The binder covered the exposed edge of a strand, together with the helices and loops around it, on an SCP domain-containing protein from Euteleosteomorpha. It was a 65-residue minibinder with four strands and a helix. Every structure and binding outcome here was computed, and none was measured at the bench.

Target sequence: MATVVQIVLWAWIIKHSGVCSDSLPENTSKRFRIECLEEHNRARSTVDPPARDMLFMTWDEGLAITAAAWARNCLFEHNVDLKDVRRMHATFSSVGENLWAGSPASHFNVKSAIKGWVDEVHEYDFDQNSCSGVCGHYTQVVWASSYKVGCAVQLCPNGVERTSFASREGAIFVCNYATA

Starting binder: MRIDIDIEDGNVYVRITDDDDDDDLADLIRRALQELIDRGYRPIDDPTIFRSDGDGYTLEFRVVQ

Structure prediction before any mutation:
């Protein structure tokens, strides 16, 4: 009799504990890594004009761990620790960062988030290396010497701070790049 | 206001981006809904609101016509 009550309670706890994260990719999953890599490399392979020195981007676990650690803060702000890269990454001389935040978390999509960064190409002037608007996310995605990326997404049940939707459940998506 | 329309996996998405970083979110939603109506779109889910650092806010609607 007590065993049945405890089983129901555990099932209830598991169900409610899983709801917060069921809609988001697992940061360590192969699918999440492949989607992030494919979207980055797709953008890098289709730049106009084509880049002769464009390195193929591969995954770096250290960068992904850095991204995940920062994402857990649910704060829409660049990682302040990237100013001291040697403390975080012994191998890299510089680390770049792209941020995305949105609400609700259940609508998060890797392709859509990266497409948003890539679509800044419409603001970019290659000949002048300048932007008519914001294009720093695009230039980071297609930065020819950036050959490593690590990304993470974090459920923010109490909202992503420093956004207009900070009172709503949301998600933050962080990608770190080397060499920036 | 910038408007982008994409089709992914048989779904139609309308993304409406406001260039002004300090806009009232309620006003953005109101203007975005009016734009959908004017184009003959009907949203079928709650919108996604999102941004990247340095960008304005974007509303993304999954729609039917």
């Amino acid at each position: 009799m007590a065993t049945v009550v405890q089983i129901v309670l555990w099932a209830w706890i598991i169900k409610h504990s899983g709801v917060c994260s069921d809609s988001l990719p697992e940061n360590t999953s192969k699918r999440f890594r492949i989607e992030c890599l494919e979207e980055h490399n797709r953008a890098r392979s289709t730049v106009d004009p084509p880049a002769r020195d464009m390195l193929f981007m591969t995954w770096d676990e250290g960068l992904a761990i850095t991204a995940a650690a920062w994402a857990r803060n649910c704060l829409f702000e660049h990682n302040v620790d990237l100013k001291d890269v040697r403390r975080m990454h012994a191998t890299f001389s510089s680390v770049g960062e792209n941020l995305w935040a949105g609400s609700p978390a259940s609508h998060f999509n890797v392709k859509s988030a990266i497409k948003g960064w890539v679509d800044e190409v419409h603001e970019y002037d290659f000949d002048q290396n300048s932007c008519s608007g914001v294009c720093g996310h695009y230039t980071q995605v297609v930065w020819a010497s950036s050959y490593k990326v690590g990304c993470a997404v974090q459920l923010c049940p109490n909202g992503v701070e420093r956004t207009s939707f900070a009172s709503r459940e949301g998600a933050i998506f962080v990608c770190n790049y080397a060499t920036a | 206001m910038r408007i982008d329309i994409d089709i992914e996996d048989g779904n139609v998405y309308v993304r409406i981006t406001d260039d002004d970083d300090d806009d009232d979110l309620a006003d953005l939603i109101r203007r975005a809904l009016q734009e959908l109506i004017d184009r003959g779109y009907r949203p079928i889910d709650d919108p996604t609101i999102f941004r990247s650092d340095g960008d304005g806010y974007t509303l993304e609607f999954r729609v039917v016509q």

In the starting model, the binder's third strand ran along the target's strand edge, with I49 and R51 making backbone hydrogen bonds to the target's S103 and A101. Binder F50 rested on the target's W100, and binder Y57 lay against its S164 and F165. Each design was made by editing the best binder so far, called the parent, and was compared with it.

The first design made three edits to the binder, D4T, D23V and G54S, and the predicted outcome for binding was an improvement. Position 4, in the first strand, had no stable contact before or after. In the loops, V23 grazed the target's S164, while S54 gave up the glycine's faint touch on the target's V134. Nearby, binder S52 lost its hydrogen bond to the target's W117 and made one from its backbone to H137. Removing two negative charges from an acidic binder may have helped, but the contacts singled out no edit. This design became the parent.

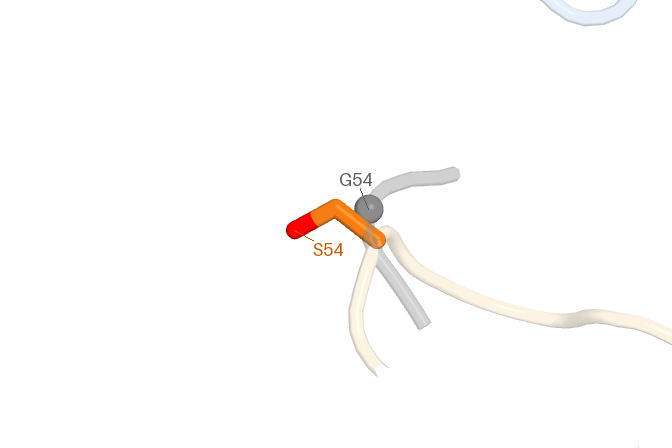
G54S, with the old binder laid onto the new pose and no target residue near enough to draw; close-ups show old side chains in gray, new ones in orange and target residues in blue. The close-ups each come from a single predicted structure, whose polar contacts are dashed; some don't hold up in repeat predictions, and the text doesn't count them.

With D6N, R51F and D53E, the modelled association with the target deteriorated sharply, and no reliable pose emerged. In the parent, D6 formed a salt bridge with the target's K115, R51 lay on its F76, and D53 sat against its H137, near the like charge of E120. Asparagine cannot make that salt bridge, phenylalanine is broader and stiffer than arginine, and glutamate extends the negative charge farther. Any of these could have contributed.

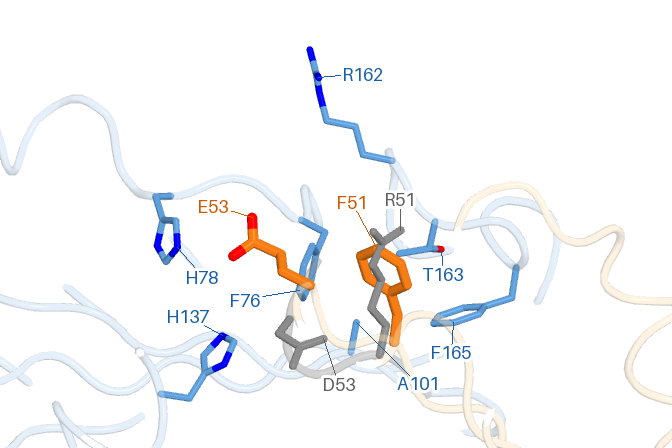
R51F and D53E, with the target's F76, H78, A101, H137 and F165.

D6F and R51I together were predicted to make the binder bind about as well as the parent, which was kept. F6 replaced the salt bridge with packing against the target's K115, whose long carbon chain can support a ring. I51 preserved the backbone bond to the target's A101 and touched both F76 and F165. Isoleucine suits strands, and the result suggested that a positive charge at 51 was dispensable, at least alongside F6.

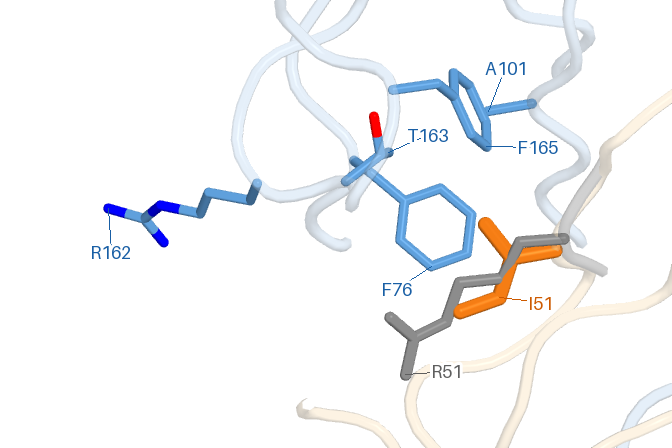
R51I, with the target's F76, A101, R162, T163 and F165.

By the model's reckoning, the R30K and L33F variant was about as good a binder as the parent. Both positions lay in the binder's helix, where the old residues had touched the target's V5 and V8 in a hydrophobic stretch near its N terminus. Neither replacement kept a stable contact, so those touches probably contributed little. The parent stayed.

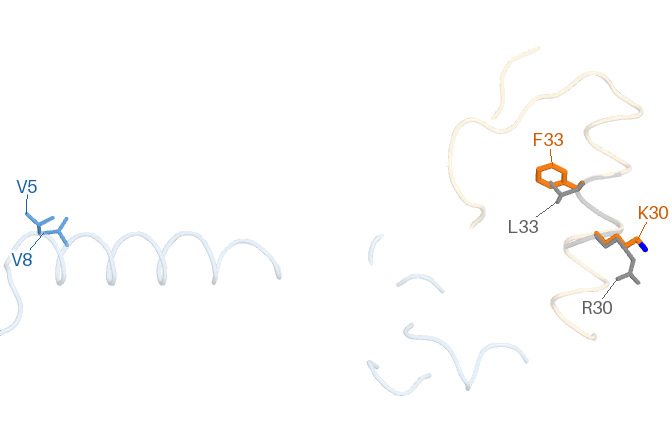
L33F and R30K, with the target's V5 and V8.

For the I29Y, T48Y and R51L variant, the modelled interface bound far worse. Y29, in the helix, lost the isoleucine's contact with the target's L9. Y48, in the third strand, spread across the target's W100, G102, S103, P104 and H107, but gave up the threonine's hydrogen bond to H107. L51 kept the strand pairing and reached the target's F76, T163 and F165, while binder S52 lost its backbone bond to H137. The added packing apparently did not make up for what was lost.

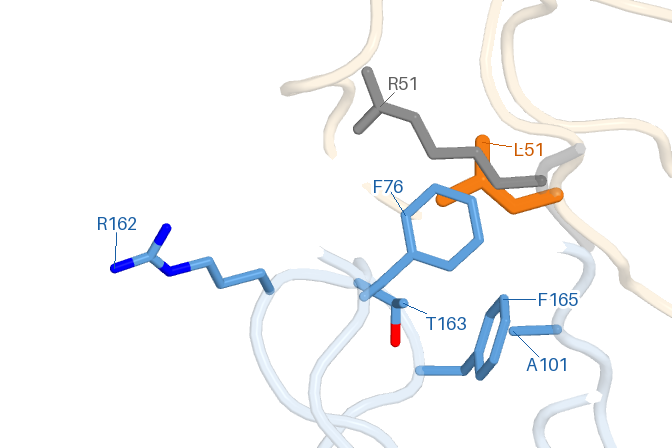
R51L, with the target's F76, A101, R162, T163 and F165.

The next design combined F50M with R51L, and the predicted outcome was a decline. M50 still lay on the target's W100, and L51 made the same contacts as in the previous design, but neighbouring I49 lost its packing against the target's S103. Flexible methionine may have been a poorer partner for tryptophan than a flat ring. Leucine also favors strands less than isoleucine does, so either edit could have been responsible.

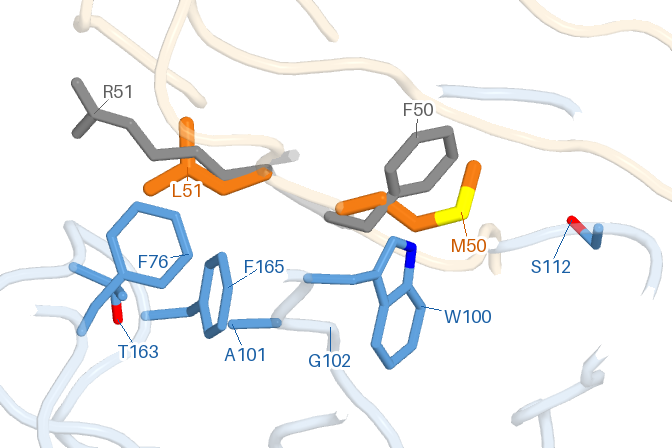
R51L and F50M, with the target's F76, W100, A101, T163 and F165.

With D46A and R51E, the computed association deteriorated greatly, leaving no trustworthy placement of the binder. D46, in the loop before the third strand, had touched the target's W12 and H16, which the shorter alanine might not reach. Glutamate at 51 reversed the charge of a residue that had rested on the target's F76. An aromatic face generally suits a cation or a hydrocarbon better than a carboxylate, making this a plausible cause.

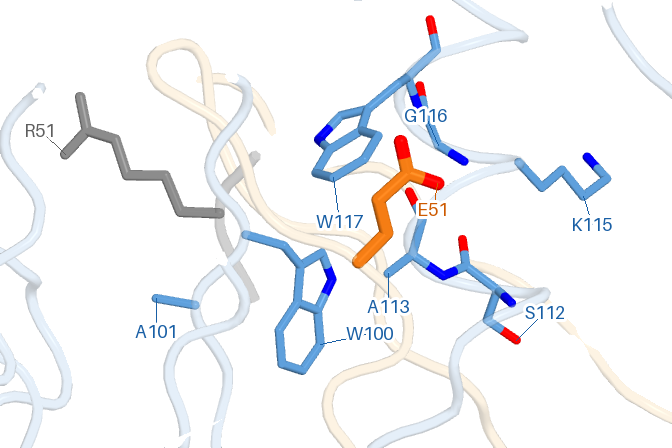
R51E, with the variant laid onto the parent's pose and the target's W100, A101, K115, G116 and W117 drawn.

E8D and T48F were predicted to make the binder bind worse. E8, in the first strand, had formed a salt bridge with the target's K115. Aspartate, one carbon shorter, made no lasting contact, and binder D6 lost its bridge to that lysine too. F48 covered the target's W100, G102, S103 and H107 but had no hydroxyl to bond with H107. As with tyrosine, a ring here traded a polar contact for bulk, though the shortened acid could equally explain the decline.

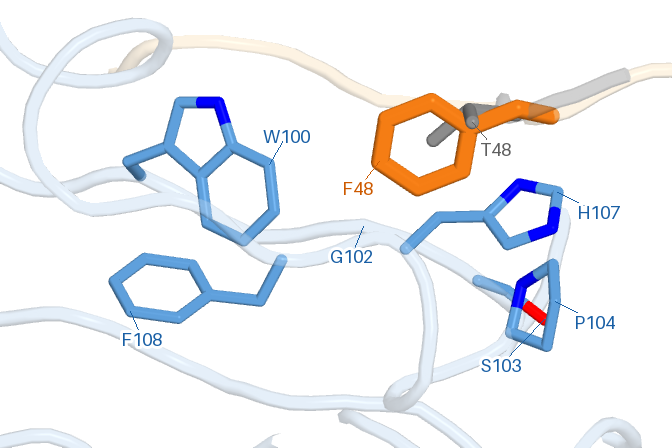
T48F, with the target's W100, G102, S103, P104, H107 and F108.

By the model's reckoning, the R15D, V23N and Y57Q variant was a far weaker binder than the parent, with no dependable pose. On charge alone R15D looked reasonable, since the arginine in the second strand had sat near the target's K115. V23 had only brushed the target's S164. Y57, in the fourth strand, had covered the target's T163, S164 and F165 and hydrogen-bonded to the S164 backbone, so losing its ring seemed the likeliest cost.

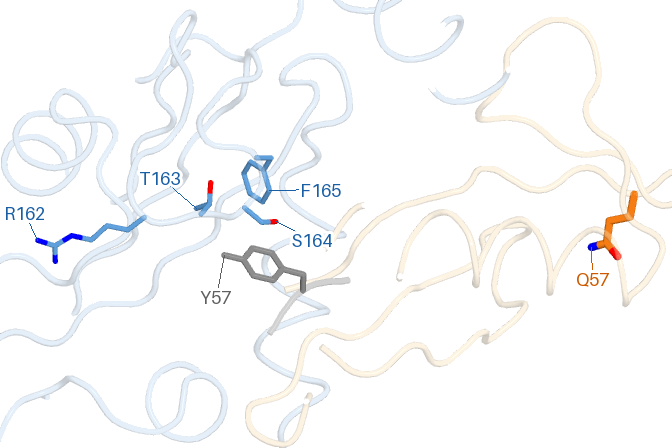
Y57Q, with the variant laid onto the parent's pose beside the target's R162, T163, S164 and F165.

For the F50Y and Y57W variant, the interface was predicted to bind far worse, and the model could not place the binder with confidence. Both positions stayed aromatic, but Y50 added a hydroxyl to the ring that had lain on the target's W100. W57 replaced the tyrosine that had bonded to the target's S164 backbone with a larger ring of a different shape. Aromatic character alone was evidently not enough for this pair.

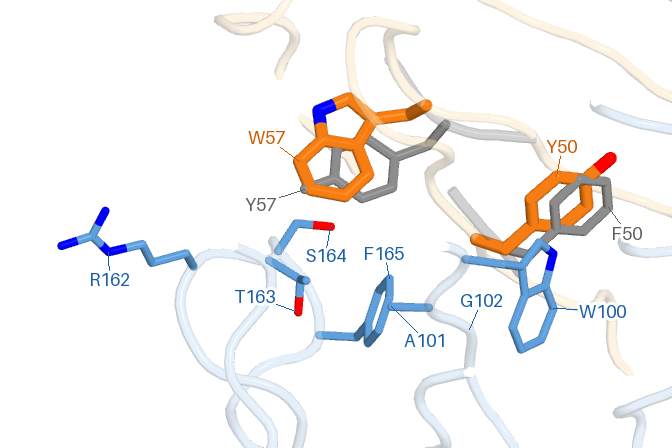
Y57W and F50Y, with the target's W100, A101, G102, T163, S164 and F165.

Another design paired T48F with R51T, and the predicted outcome was a steep decline. No credible pose was found, so only the parent's contacts offered clues. Phenylalanine again removed the hydroxyl that had bonded to the target's H107. Threonine at 51 is branched like the tolerated isoleucine, but it is shorter and more polar, and may have covered the target's F76 poorly.

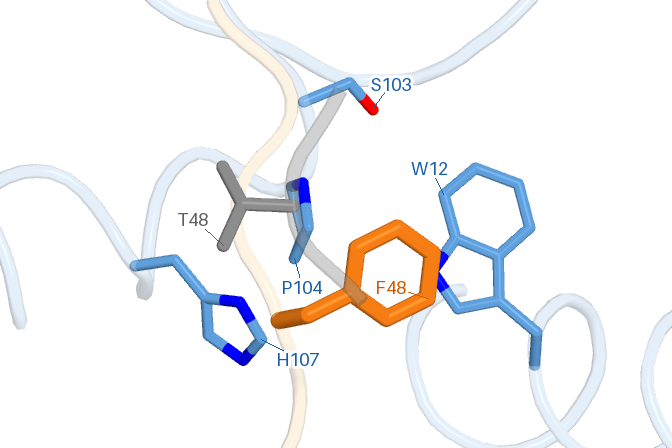
T48F, with the variant laid onto the parent's pose beside the target's W12, S103, P104 and H107.

With E8Q and R51W, the modelled association deteriorated severely, and the binder's position became uncertain. Glutamine kept the length of E8 but lacked the charge for a salt bridge to the target's K115. Tryptophan, like phenylalanine earlier, put a rigid ring where arginine had fitted against the target's F76. That space may prefer a narrower side chain, although neither ring was tested alone.

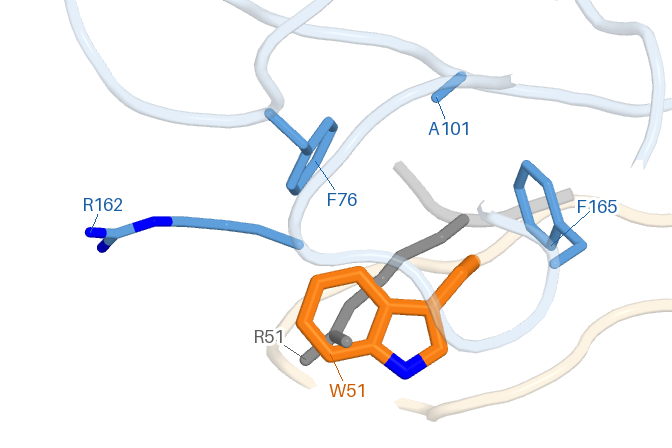
R51W, with the target's F76, A101, R162 and F165.

V23D, F50Y and S54G were predicted to make the binder bind worse. Two of these edits restored starting residues, with D23 skimming the target's S164 and G54 its V134. Y50 stayed on the target's W100 and gained no new partner for its hydroxyl. Binder S52 returned to its old hydrogen bond with the target's W117 and lost the backbone bond to H137. That reversal hinted that the earlier edits at 23 and 54 had helped seat this loop, though Y50 clouded the comparison.

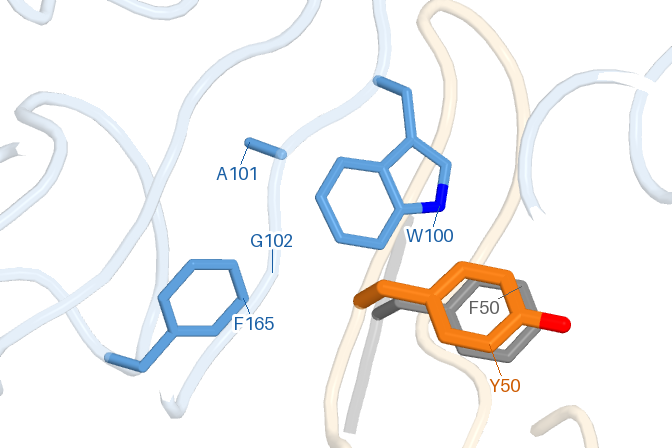
F50Y, with the target's W100, A101, G102 and F165.

By the model's reckoning, the R30K and Y57I variant was a much weaker binder than the parent and had no convincing pose. R30K, at the helix position that had touched the target's V5, had already appeared in a design that held level, so suspicion fell on Y57I. Isoleucine offered neither a flat ring for the target's T163 to F165 loop nor a hydroxyl for its backbone.

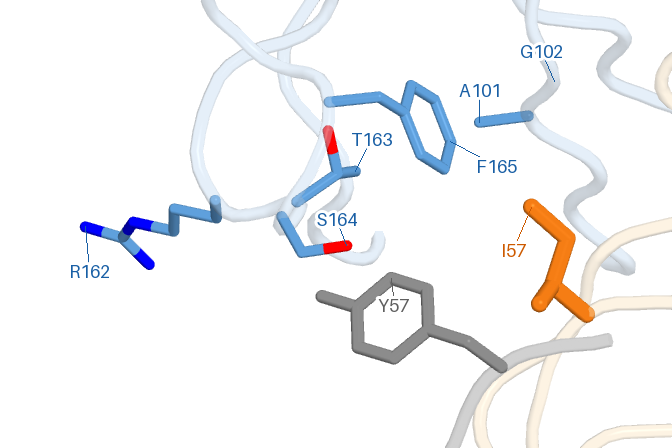
Y57I, with the variant laid onto the parent's pose beside the target's R162, T163, S164 and F165.

For the I29N, I49L and F50M variant, the computed interface bound far worse, with no settled arrangement of the two proteins. N29 put a polar group where isoleucine had touched the target's L9. L49 changed the branching of a residue that had paired with the target's S103 and leaned on F165, and M50 again removed the ring from the target's W100. Altering adjacent residues in the pairing strand may have loosened it.

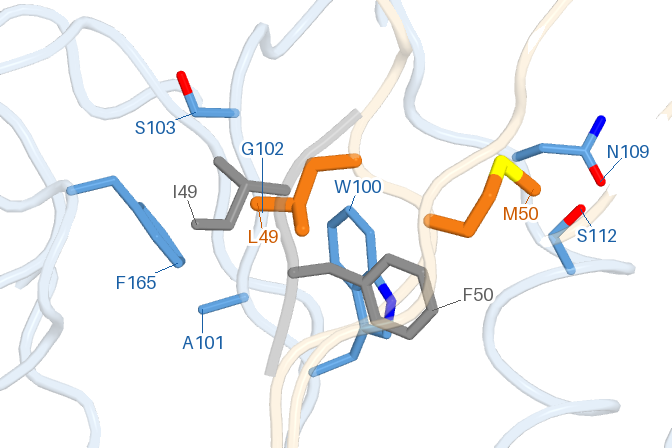
I49L and F50M, with the variant laid onto the parent's pose beside the target's W100, G102, S103 and F165.

The following design introduced F50W and S52T, and the predicted outcome was an improvement. W50 kept the contact with the target's W100 and extended to G116, where the absence of a side chain leaves room on the helix for a broad ring. T52 retained the backbone bond to the target's H137 and, with its extra methyl group, packed against W100 and W117. The two edits appeared to fill the same nonpolar patch, and their shares could not be separated. This design became the parent.

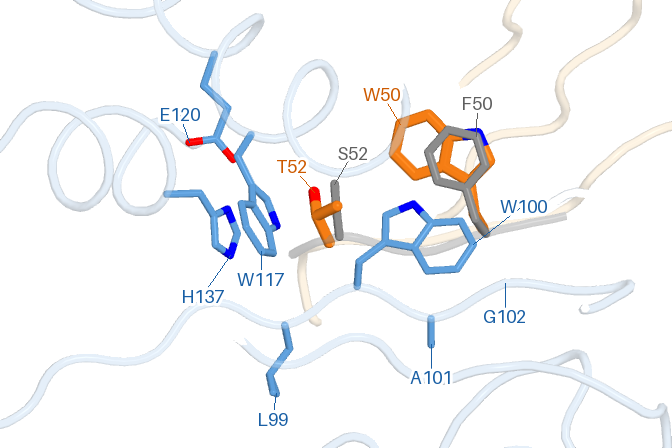
S52T and F50W, with the target's L99, W100, W117, E120 and H137.

With D24P and D46R, the modelled association improved. Position 24 had no stable target contact either way, though proline may have stiffened the loop leading into the binder's helix. In this parent, D46 only grazed the target's H107, whereas the longer R46 lay against its P104. Binder R51 also reached the target's T163, while D6 lost its salt bridge to K115. Once again, two acidic residues had been removed, so overall charge may have mattered too. Both edits were carried forward.

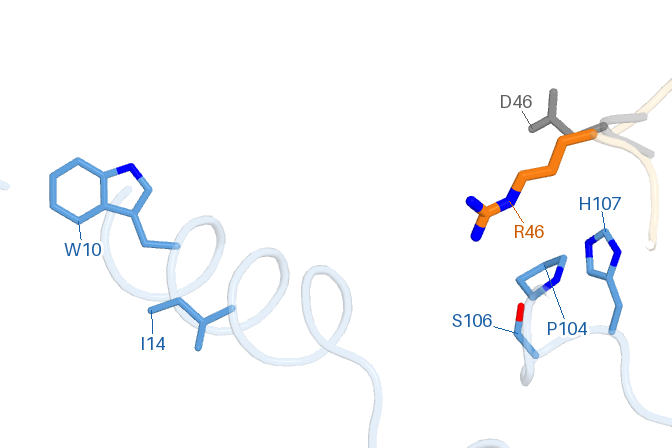
D46R, with the target's W10, I14, P104, S106 and H107.

I29F and T48S were predicted to make the binder bind far worse, and the pose shifted. I29 had lightly touched the target's R168, while F29 found no stable partner. S48 still touched the target's H107 but no longer hydrogen-bonded to it, despite keeping a hydroxyl. Binder E8 lost its bridge to the target's K115, which D6 took up, and T52 came off the target's W100. Threonine's methyl may have held its hydroxyl in position, or the bulkier F29 may have disturbed the binder's fold.

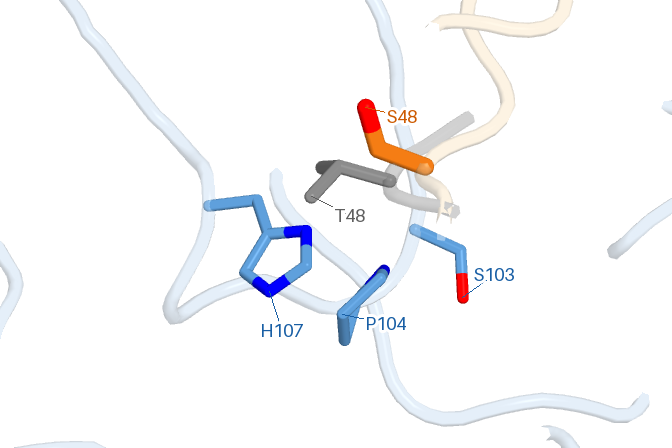
T48S, with the old binder laid onto the new pose beside the target's S103, P104 and H107.

The best design overall was the one that added D24P and D46R, on top of D4T, D23V, G54S, F50W and S52T. It was predicted to bind far better than the starting binder, and its interface was modelled with confidence.

Final binder: MRITIDIEDGNVYVRITDDDDDVPLADLIRRALQELIDRGYRPIDRPTIWRTDSDGYTLEFRVVQ

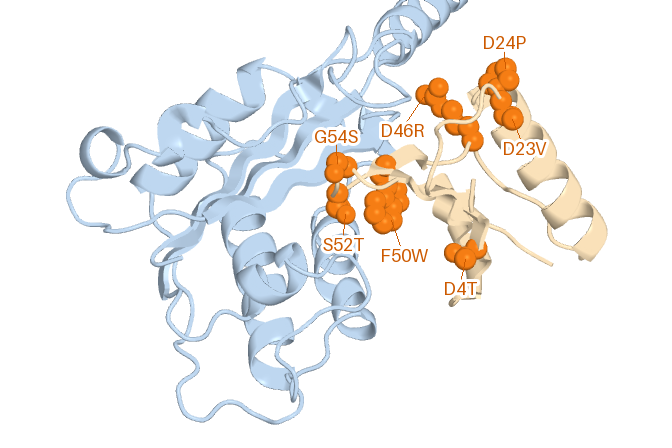
The final complex, with the target in pale blue, the binder in pale orange and side chains that differ from the start as orange spheres.

For this target, the predictions favored a strand paired with the target's A101 and S103 through binder positions 51 and 49. Along that strand they favored threonine at 48 to bond with the target's H107, isoleucine at 49 against its F165, and arginine, or possibly isoleucine, at 51 over its F76. Tryptophan at 50 with threonine at 52 best covered the patch formed by the target's W100, G116 and W117. Around this core, the preferred residues were tyrosine at 57 against the target's S164 loop, glutamate at 8 reaching its K115, and arginine at 46 on its P104, with fewer acidic residues in the binder's loops.

Since edits always came in groups, the warnings were tentative. The predictions went against designs that replaced I29, T48 or Y57, shortened or neutralized E8, put methionine or tyrosine at 50, or put a ring, an acid, threonine or leucine at 51. They favored added bulk where it kept the existing hydrogen bonds, as at 50 and 52, and disfavored it where it cost one, as at 48.